How does a binder grip a surface where greasy methionines and leucines lie among acidic side chains and exposed backbone? It has to cover the nonpolar atoms without stranding the polar ones. That is the problem this site on a bacterial Roadblock/LAMTOR2 domain-containing protein poses for a nanobody.

Target sequence: MSLDAQITAAMASVPECIAAGYVDMSTGMLMSVRTLETHPQEVLDMVAAATADLFQGPTVSEIERRFKRERGLPPNREIRYFKEMLVLSENLIHVFLRAPSHPDHAAVFVTRRTANVGMVLTKARMSMQALGEAVQGPAAG

Starting nanobody: EVQLVESGGGVVQPGGSLRLSCVASRIDYILYLVAWYRQTPGNQRDWLATINSSGSTKYADSVKGRFTVSRDNAKNTVYLQMNSLRPEDTALYYCRDKTHNYWGQGTLVTVSS

Folding the sequences together gives this model.
């Protein structure tokens, strides 16, 4: 099943979800996105760039570097410190999940603020394996 | 198995134009995130431009204003339109599927009088 199909399915599974996207954080660009309502593409692109900054921006990268040094780990060992982020705005819940099988990928889910946060997180996490498999796709076989 | 195939390279005079194409070998393979690179002998591959499935783009400063990346989703094809070509644009041009990290075999562009 394609990444587009899996993003659509993930959006359908998350309570009160109004948008779902899959981001390549190394470029800060969306690979796939579905929204209930039309949005300007530049807004969607800004969300992708923001996702990359949240997980891999300069401040986070510095935290990761210091954490490696404090534990005596080699500086070239990749450690991804932040895995999941929950961001609440006035009307929305934003969930950002680093893909477990693809450390430079992240999924983004946006729901209404009225949604049950625990169920949003549970359903979003449950979608990540299928999303990771879709990204490997038939090219891996 | 999927392969990316570049085409459209050739010999062109300075100031001329070429349009490169990048297509996957399987019709059912979706190009979500595609980047163009070029390589001269003895050097690393230089990133030029990237396009995603919605048509959003990013460009290297060295080619901004001269090169345009675009796509035709009905044909599952990504293009690199190269205008105002210069001798220093002579290189082997590659497309890359950034999602699965696949590279094409490259298409040669020669800019000479």

All structures and binding effects here are computed, not measured. Residues are numbered sequentially along each chain, without an antibody scheme. Each step makes swaps in the binding loops (CDR1, CDR2 and CDR3) of the baseline, the best design so far.

## Step 1: Ser54 and Thr99

Q: In CDR2, Ser54 hydrogen-bonds to target Gln41, and in CDR3, Thr99 rests on target Met31 and Val135. What do Ser54Leu and Thr99Leu do?

A: They are predicted to stabilize the complex, and both join the baseline. Leu54 lies against target Leu30, Val33 and Gln41, and Leu99 against target Leu3 and Met31. Burying more nonpolar surface may help, though neither swap can be credited alone.

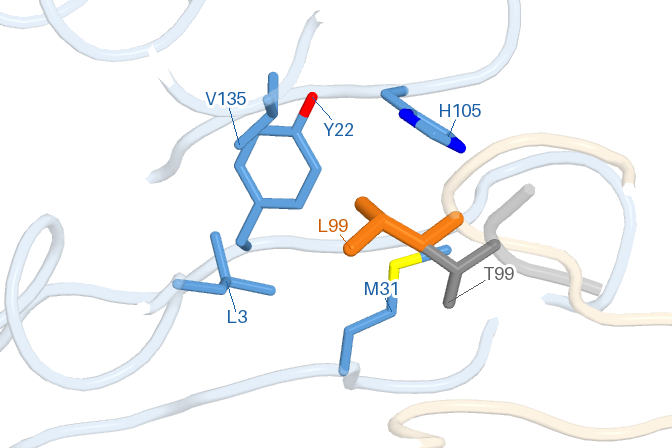
Thr99Leu near target Leu3, Met31 and Val135, with the old side chain gray, the new one orange and target residues blue. The close-ups each come from a single predicted structure, whose polar contacts are dashed; only those that persist from model to model count as bonds in the text.

## Step 2: Tyr32 and Ser56

Q: Tyr32 in CDR1 hydrogen-bonds to the backbone of target Leu3 and Asp4 and lies against both and Met31. Ser56 in CDR2 hydrogen-bonds to target Gln41 and Asp45. How do Tyr32Gly and Ser56Arg fare?

A: Predicted affinity decreases sharply. The nanobody docks differently, with Gly32 grazing target Gln41 and Arg56 meeting target Met29 and the Thr27 backbone. Losing the tyrosine may remove an anchor.

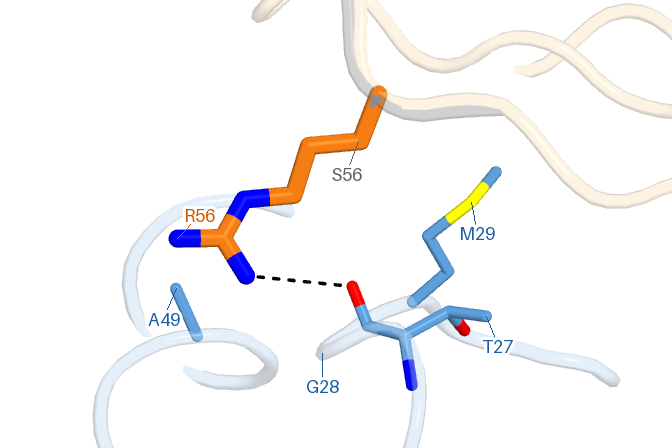
Ser56Arg near target Thr27 and Met29, with the old binder laid onto the new pose.

## Step 3: Leu33 and Leu54

Q: Leu33 in CDR1 sits against target Asp24, Met29 and Met31, and Leu54 against target Leu30, Val33 and Gln41. What follows from Leu33Trp and Leu54Phe?

A: The pair comes out far behind in the prediction. No reliable binding arrangement emerges, perhaps because one or both rings are too bulky.

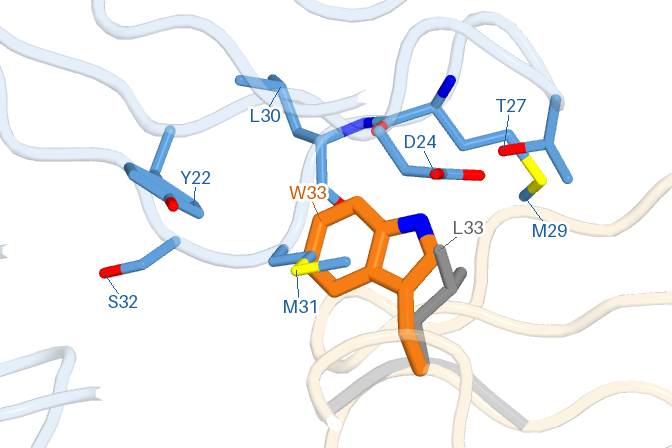
Leu33Trp laid onto the baseline pose, near target Asp24, Met29 and Met31.

## Step 4: Ile30 and Tyr102

Q: Ile30 in CDR1 only brushes target Ser2. Tyr102 in CDR3 hydrogen-bonds to the backbone of target Pro138 and touches Ala140. What about Ile30Leu with Tyr102Asp?

A: The swaps are predicted to be harmless but bring no gain, so the baseline stays. The new leucine still brushes Ser2, Asp102 has no lasting contact, and binder His100 loses its hydrogen bonds to the backbone of target Val135 and Gly137. These bonds to the target's tail seem dispensable.

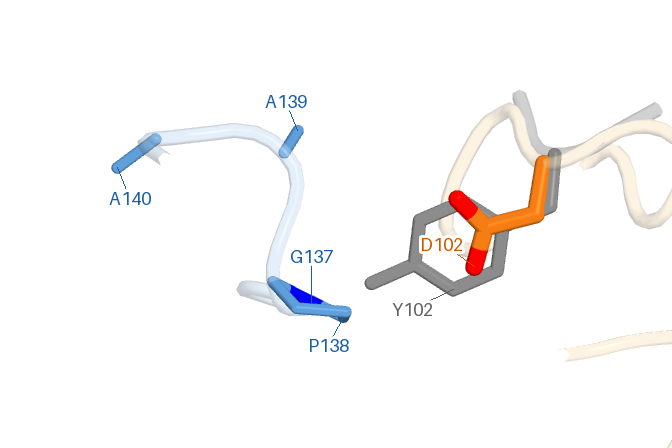
Tyr102Asp beside target Gly137 through Ala140.

## Step 5: Ile30 and Tyr32

Q: Ile30 skims target Ser2, while Tyr32 holds target Leu3, Asp4 and Met31. What happens with Ile30His and Tyr32Lys?

A: They are predicted to destabilize the complex greatly. His30 finds no steady partner, and Lys32 forms a salt bridge with target Asp4. A charge pair probably cannot replace the ring's packing and backbone hydrogen bonds.

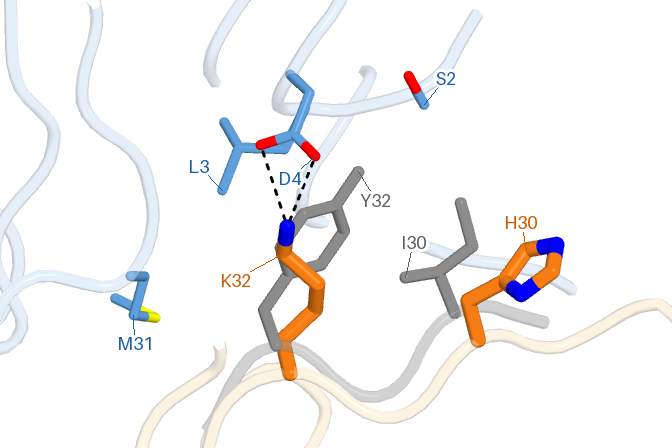
Tyr32Lys and Ile30His near target Ser2, Leu3, Asp4 and Met31.

## Step 6: Ser56 and Leu99

Q: Ser56 bonds to target Gln41 and Asp45, and Leu99 touches target Leu3 and Met31. How do Ser56Arg and Leu99Val compare?

A: Predicted affinity decreases. Arg56 leans on Gln41 and forms a salt bridge with Asp45, while Val99 touches target Met31 and Val135. Elsewhere, binder Tyr32 lets go of target Asp4, and binder Leu33 of target Met31, which may outweigh the new bridge.

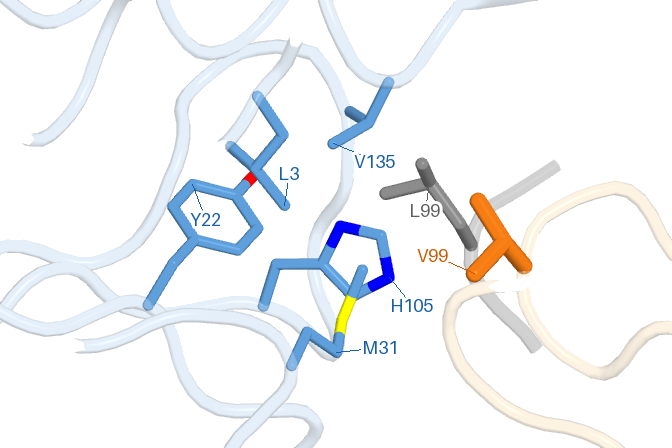
Leu99Val among target Leu3, Met31 and Val135.

## Step 7: Leu33 and Lys58

Q: Leu33 covers target Asp24, Met29 and Met31. Lys58 in CDR2 lies along target Met29 and hydrogen-bonds to the Thr27 backbone. What do Leu33Val and Lys58Trp bring?

A: They are predicted to be very harmful, and the nanobody's placement becomes uncertain. Both original residues touch Met29, so shortening one and enlarging the other may spoil the fit around it.

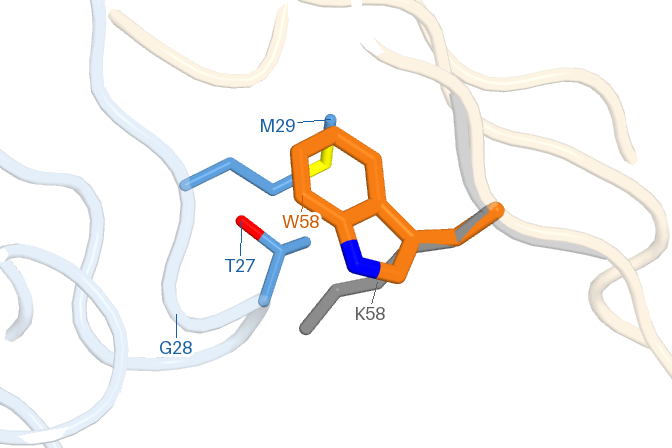
Lys58Trp laid onto the baseline pose, beside target Thr27, Gly28 and Met29.

## Step 8: Tyr32 and Asn52

Q: Tyr32 engages target Leu3, Asp4 and Met31. Asn52 in CDR2 touches target Met29 and hydrogen-bonds to the target's Leu30 backbone. What is the effect of Tyr32Arg and Asn52Asp?

A: Predicted affinity falls steeply, with no dependable model of the complex. Besides the loss of the ring, aspartate lacks asparagine's side-chain hydrogen-bond donor and may be costly to bury beside methionine.

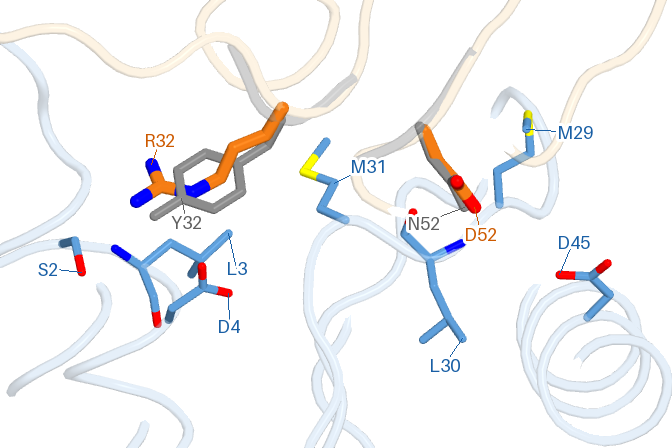
Tyr32Arg and Asn52Asp laid onto the baseline pose, near target Leu3, Asp4, Met29 and Leu30.

## Step 9: Leu54 and Leu99

Q: Leu54 contacts target Leu30, Val33 and Gln41, and Leu99 contacts target Leu3 and Met31. Where do Leu54Ser and Leu99Val lead?

A: The design comes out behind in the prediction. Ser54 hardly reaches Gln41, Val99 keeps only Met31, and binder Tyr32 slips off that methionine. Reduced nonpolar contact is a plausible cause.

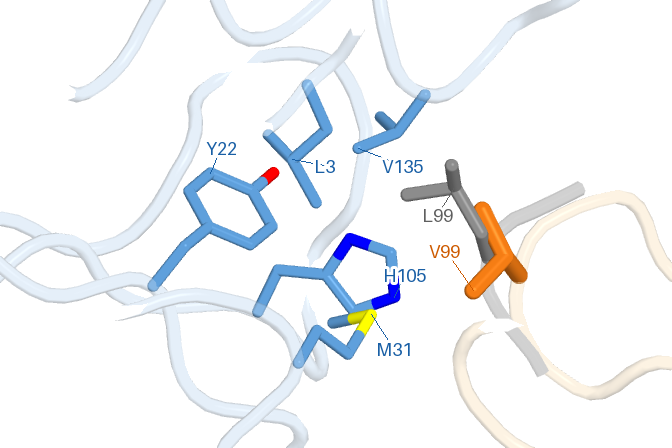
Leu99Val with target Leu3, Tyr22 and Met31.

## Step 10: Ser53 and Tyr102

Q: Ser53 in CDR2 hydrogen-bonds to the backbone of target Met31, and Tyr102 meets target Pro138 and Ala140. How do Ser53Trp and Tyr102Ile do?

A: They are predicted to destabilize the complex severely, leaving no trustworthy pose. Since position 102 tolerates a swap in step 4, suspicion falls on tryptophan, which may not fit so near the target's backbone.

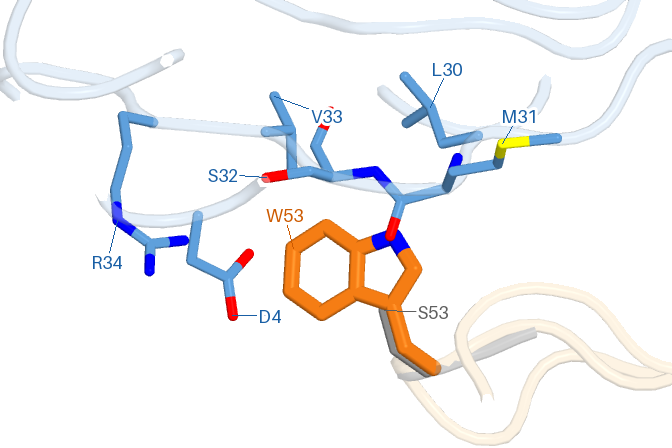
Ser53Trp laid onto the baseline pose, near target Met31, Ser32 and Val33.

## Step 11: Ile30 and Leu54

Q: Ile30 grazes target Ser2, and Leu54 rests on target Leu30, Val33 and Gln41. What comes of Ile30Asp and Leu54Ile?

A: Predicted affinity increases, and both swaps enter the baseline. Asp30 still just grazes Ser2, while Ile54 settles against target Gln41 and Leu44. Isoleucine's branching may suit that helix, although the aspartate could also contribute.

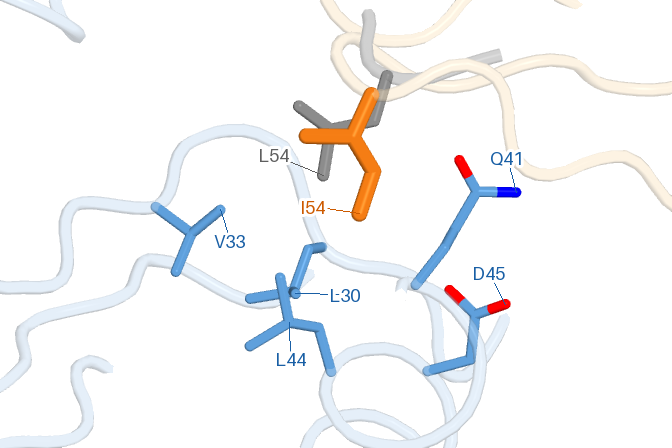
Leu54Ile among target Leu30, Val33, Gln41 and Leu44.

## Step 12: Gly55 and Leu99

Q: Gly55 in CDR2 lightly touches target Gln41, and Leu99 now reaches target Leu3, Met31 and Val135. What do Gly55His and Leu99Val change?

A: They are predicted to be harmful. His55 adds no real contact, and Val99 keeps Met31 and Val135 but misses Leu3. The cost could lie with valine or with losing glycine's backbone freedom.

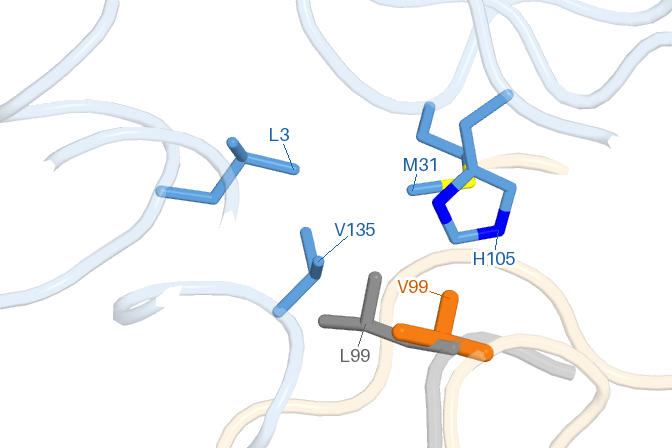
Leu99Val near target Leu3, Met31, His105 and Val135.

## Step 13: Tyr32 and Ser56

Q: Tyr32 lies on target Leu3, Asp4 and Met31, and Ser56 bonds to target Gln41 and Asp45. What if Tyr32Gly comes with Ser56Asn?

A: The variant trails far behind in the prediction and has no convincing placement. As in step 2, stripping away the tyrosine side chain is the likelier cause, though it is not tested alone.

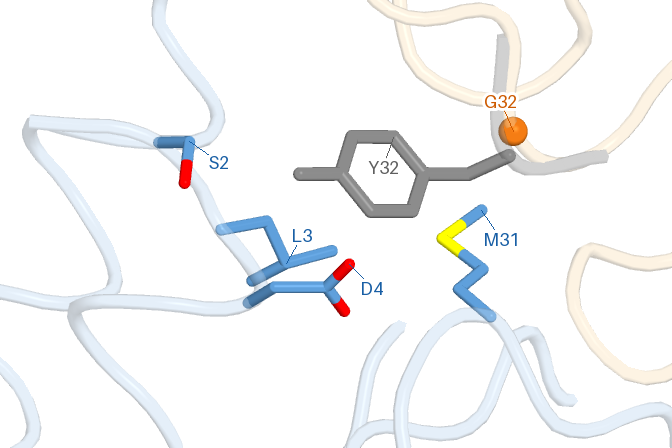
Tyr32Gly laid onto the baseline pose, near target Leu3, Asp4 and Met31.

## Step 14: Tyr32 and Ser56

Q: Starting from those same contacts, how do the nonpolar swaps Tyr32Leu and Ser56Ala perform?

A: Predicted affinity decreases greatly, and the binding mode is unresolved. Both swaps remove a hydroxyl, suggesting that nonpolar contact alone is not enough at one or both positions.

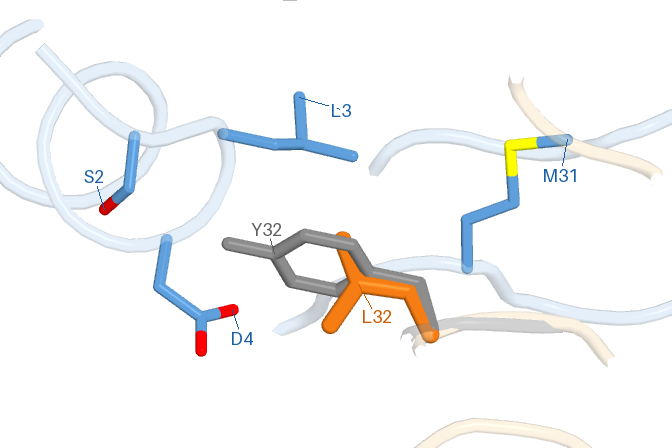
Tyr32Leu laid onto the baseline pose, near target Leu3, Asp4 and Met31.

## Step 15: Asp30 and Leu99

Q: Asp30 skims target Ser2, and Leu99 touches target Leu3, Met31 and Val135. What results from Asp30Glu and Leu99Val?

A: The pair is predicted to destabilize the complex. The longer Glu30 brings its negative charge close to target Asp4, which probably repels it. Val99 again touches only Met31 and Val135 and may share the blame.

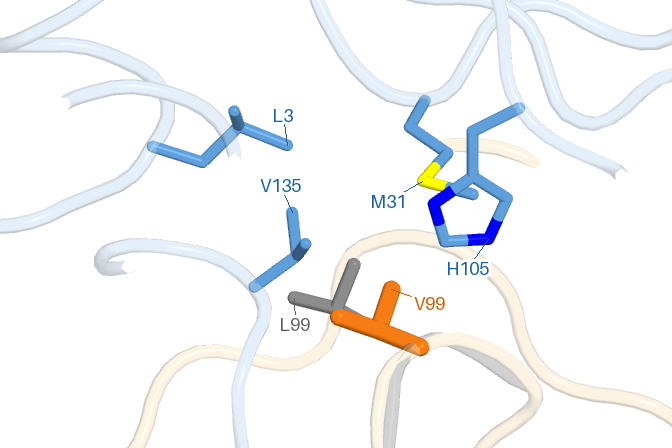
Leu99Val beside target Leu3, Met31 and Val135.

## Step 16: Leu99 and Tyr102

Q: Leu99 sits against target Leu3, Met31 and Val135. Tyr102 bonds to the backbone of target Pro138 and touches Ala139 and Ala140. How do Leu99Thr and Tyr102Met fare?

A: They come out ahead in the prediction, and both are kept. Thr99, the starting residue, touches Met31 and Val135, while Met102 has no stable contact. Binder Lys98 gains contact with target Thr27, but binder His100 loses its backbone hydrogen bond to target Val135 and its hold on Gly137. These contacts do not readily explain the gain, especially as threonine touches the same residues as valine does in step 15.

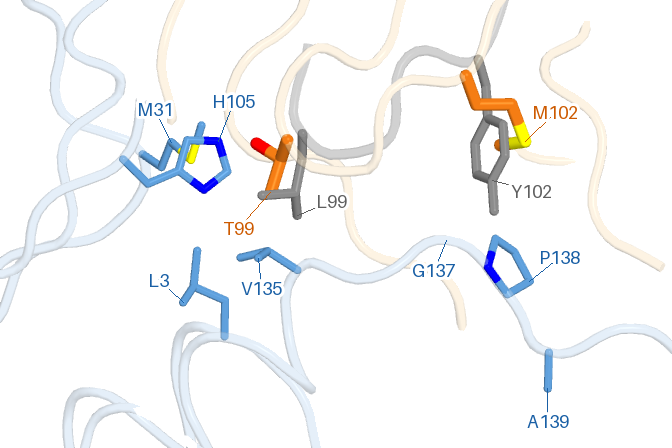
Leu99Thr and Tyr102Met near target Met31, Val135 and Pro138.

## What the target wants

The best design is that of step 16, which comes out far ahead of the start in the prediction and has a confidently modelled interface. Its net changes are Ile30Asp, Ser54Ile and Tyr102Met.

Final nanobody: EVQLVESGGGVVQPGGSLRLSCVASRIDYDLYLVAWYRQTPGNQRDWLATINSIGSTKYADSVKGRFTVSRDNAKNTVYLQMNSLRPEDTALYYCRDKTHNMWGQGTLVTVSS

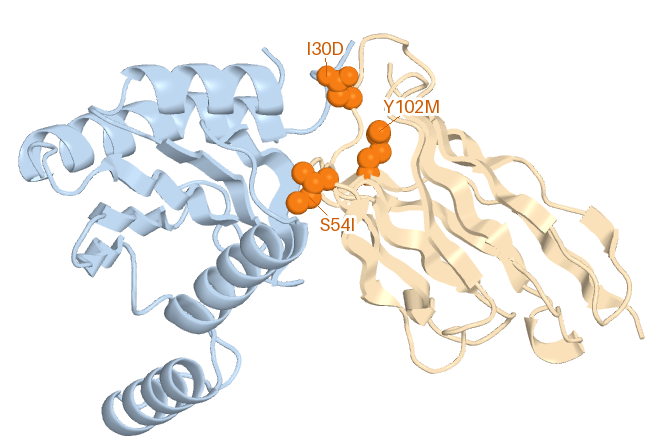
The whole final complex, with the target pale blue, the binder pale orange and side chains that differ from the start as orange spheres.

The predictions favor a binder that surrounds target Met29 and Met31 and hydrogen-bonds to nearby backbone, though with swaps always paired, each position's role is an inference. On the binder, Tyr32 supplies a ring and backbone bonds at target Leu3 and Asp4, and the medium-sized Leu33 spans both methionines. Binder Thr50, Asn52 and Lys58 flank Met29, while the small, polar Ser53 and Ser56 bond to the target's Met31 backbone and to its Gln41 and Asp45, respectively.

Favored designs carry an aliphatic residue at binder position 54, with isoleucine in the best, and threonine or leucine at 99. Binder positions 30 and 102 appear more permissive. The predictions argue against replacing Tyr32, even for a salt bridge, and against designs with bulky rings at 33, 53, 54 or 58, aspartate at 52, arginine at 56, valine at 99, or a glutamate at 30 that reaches toward target Asp4.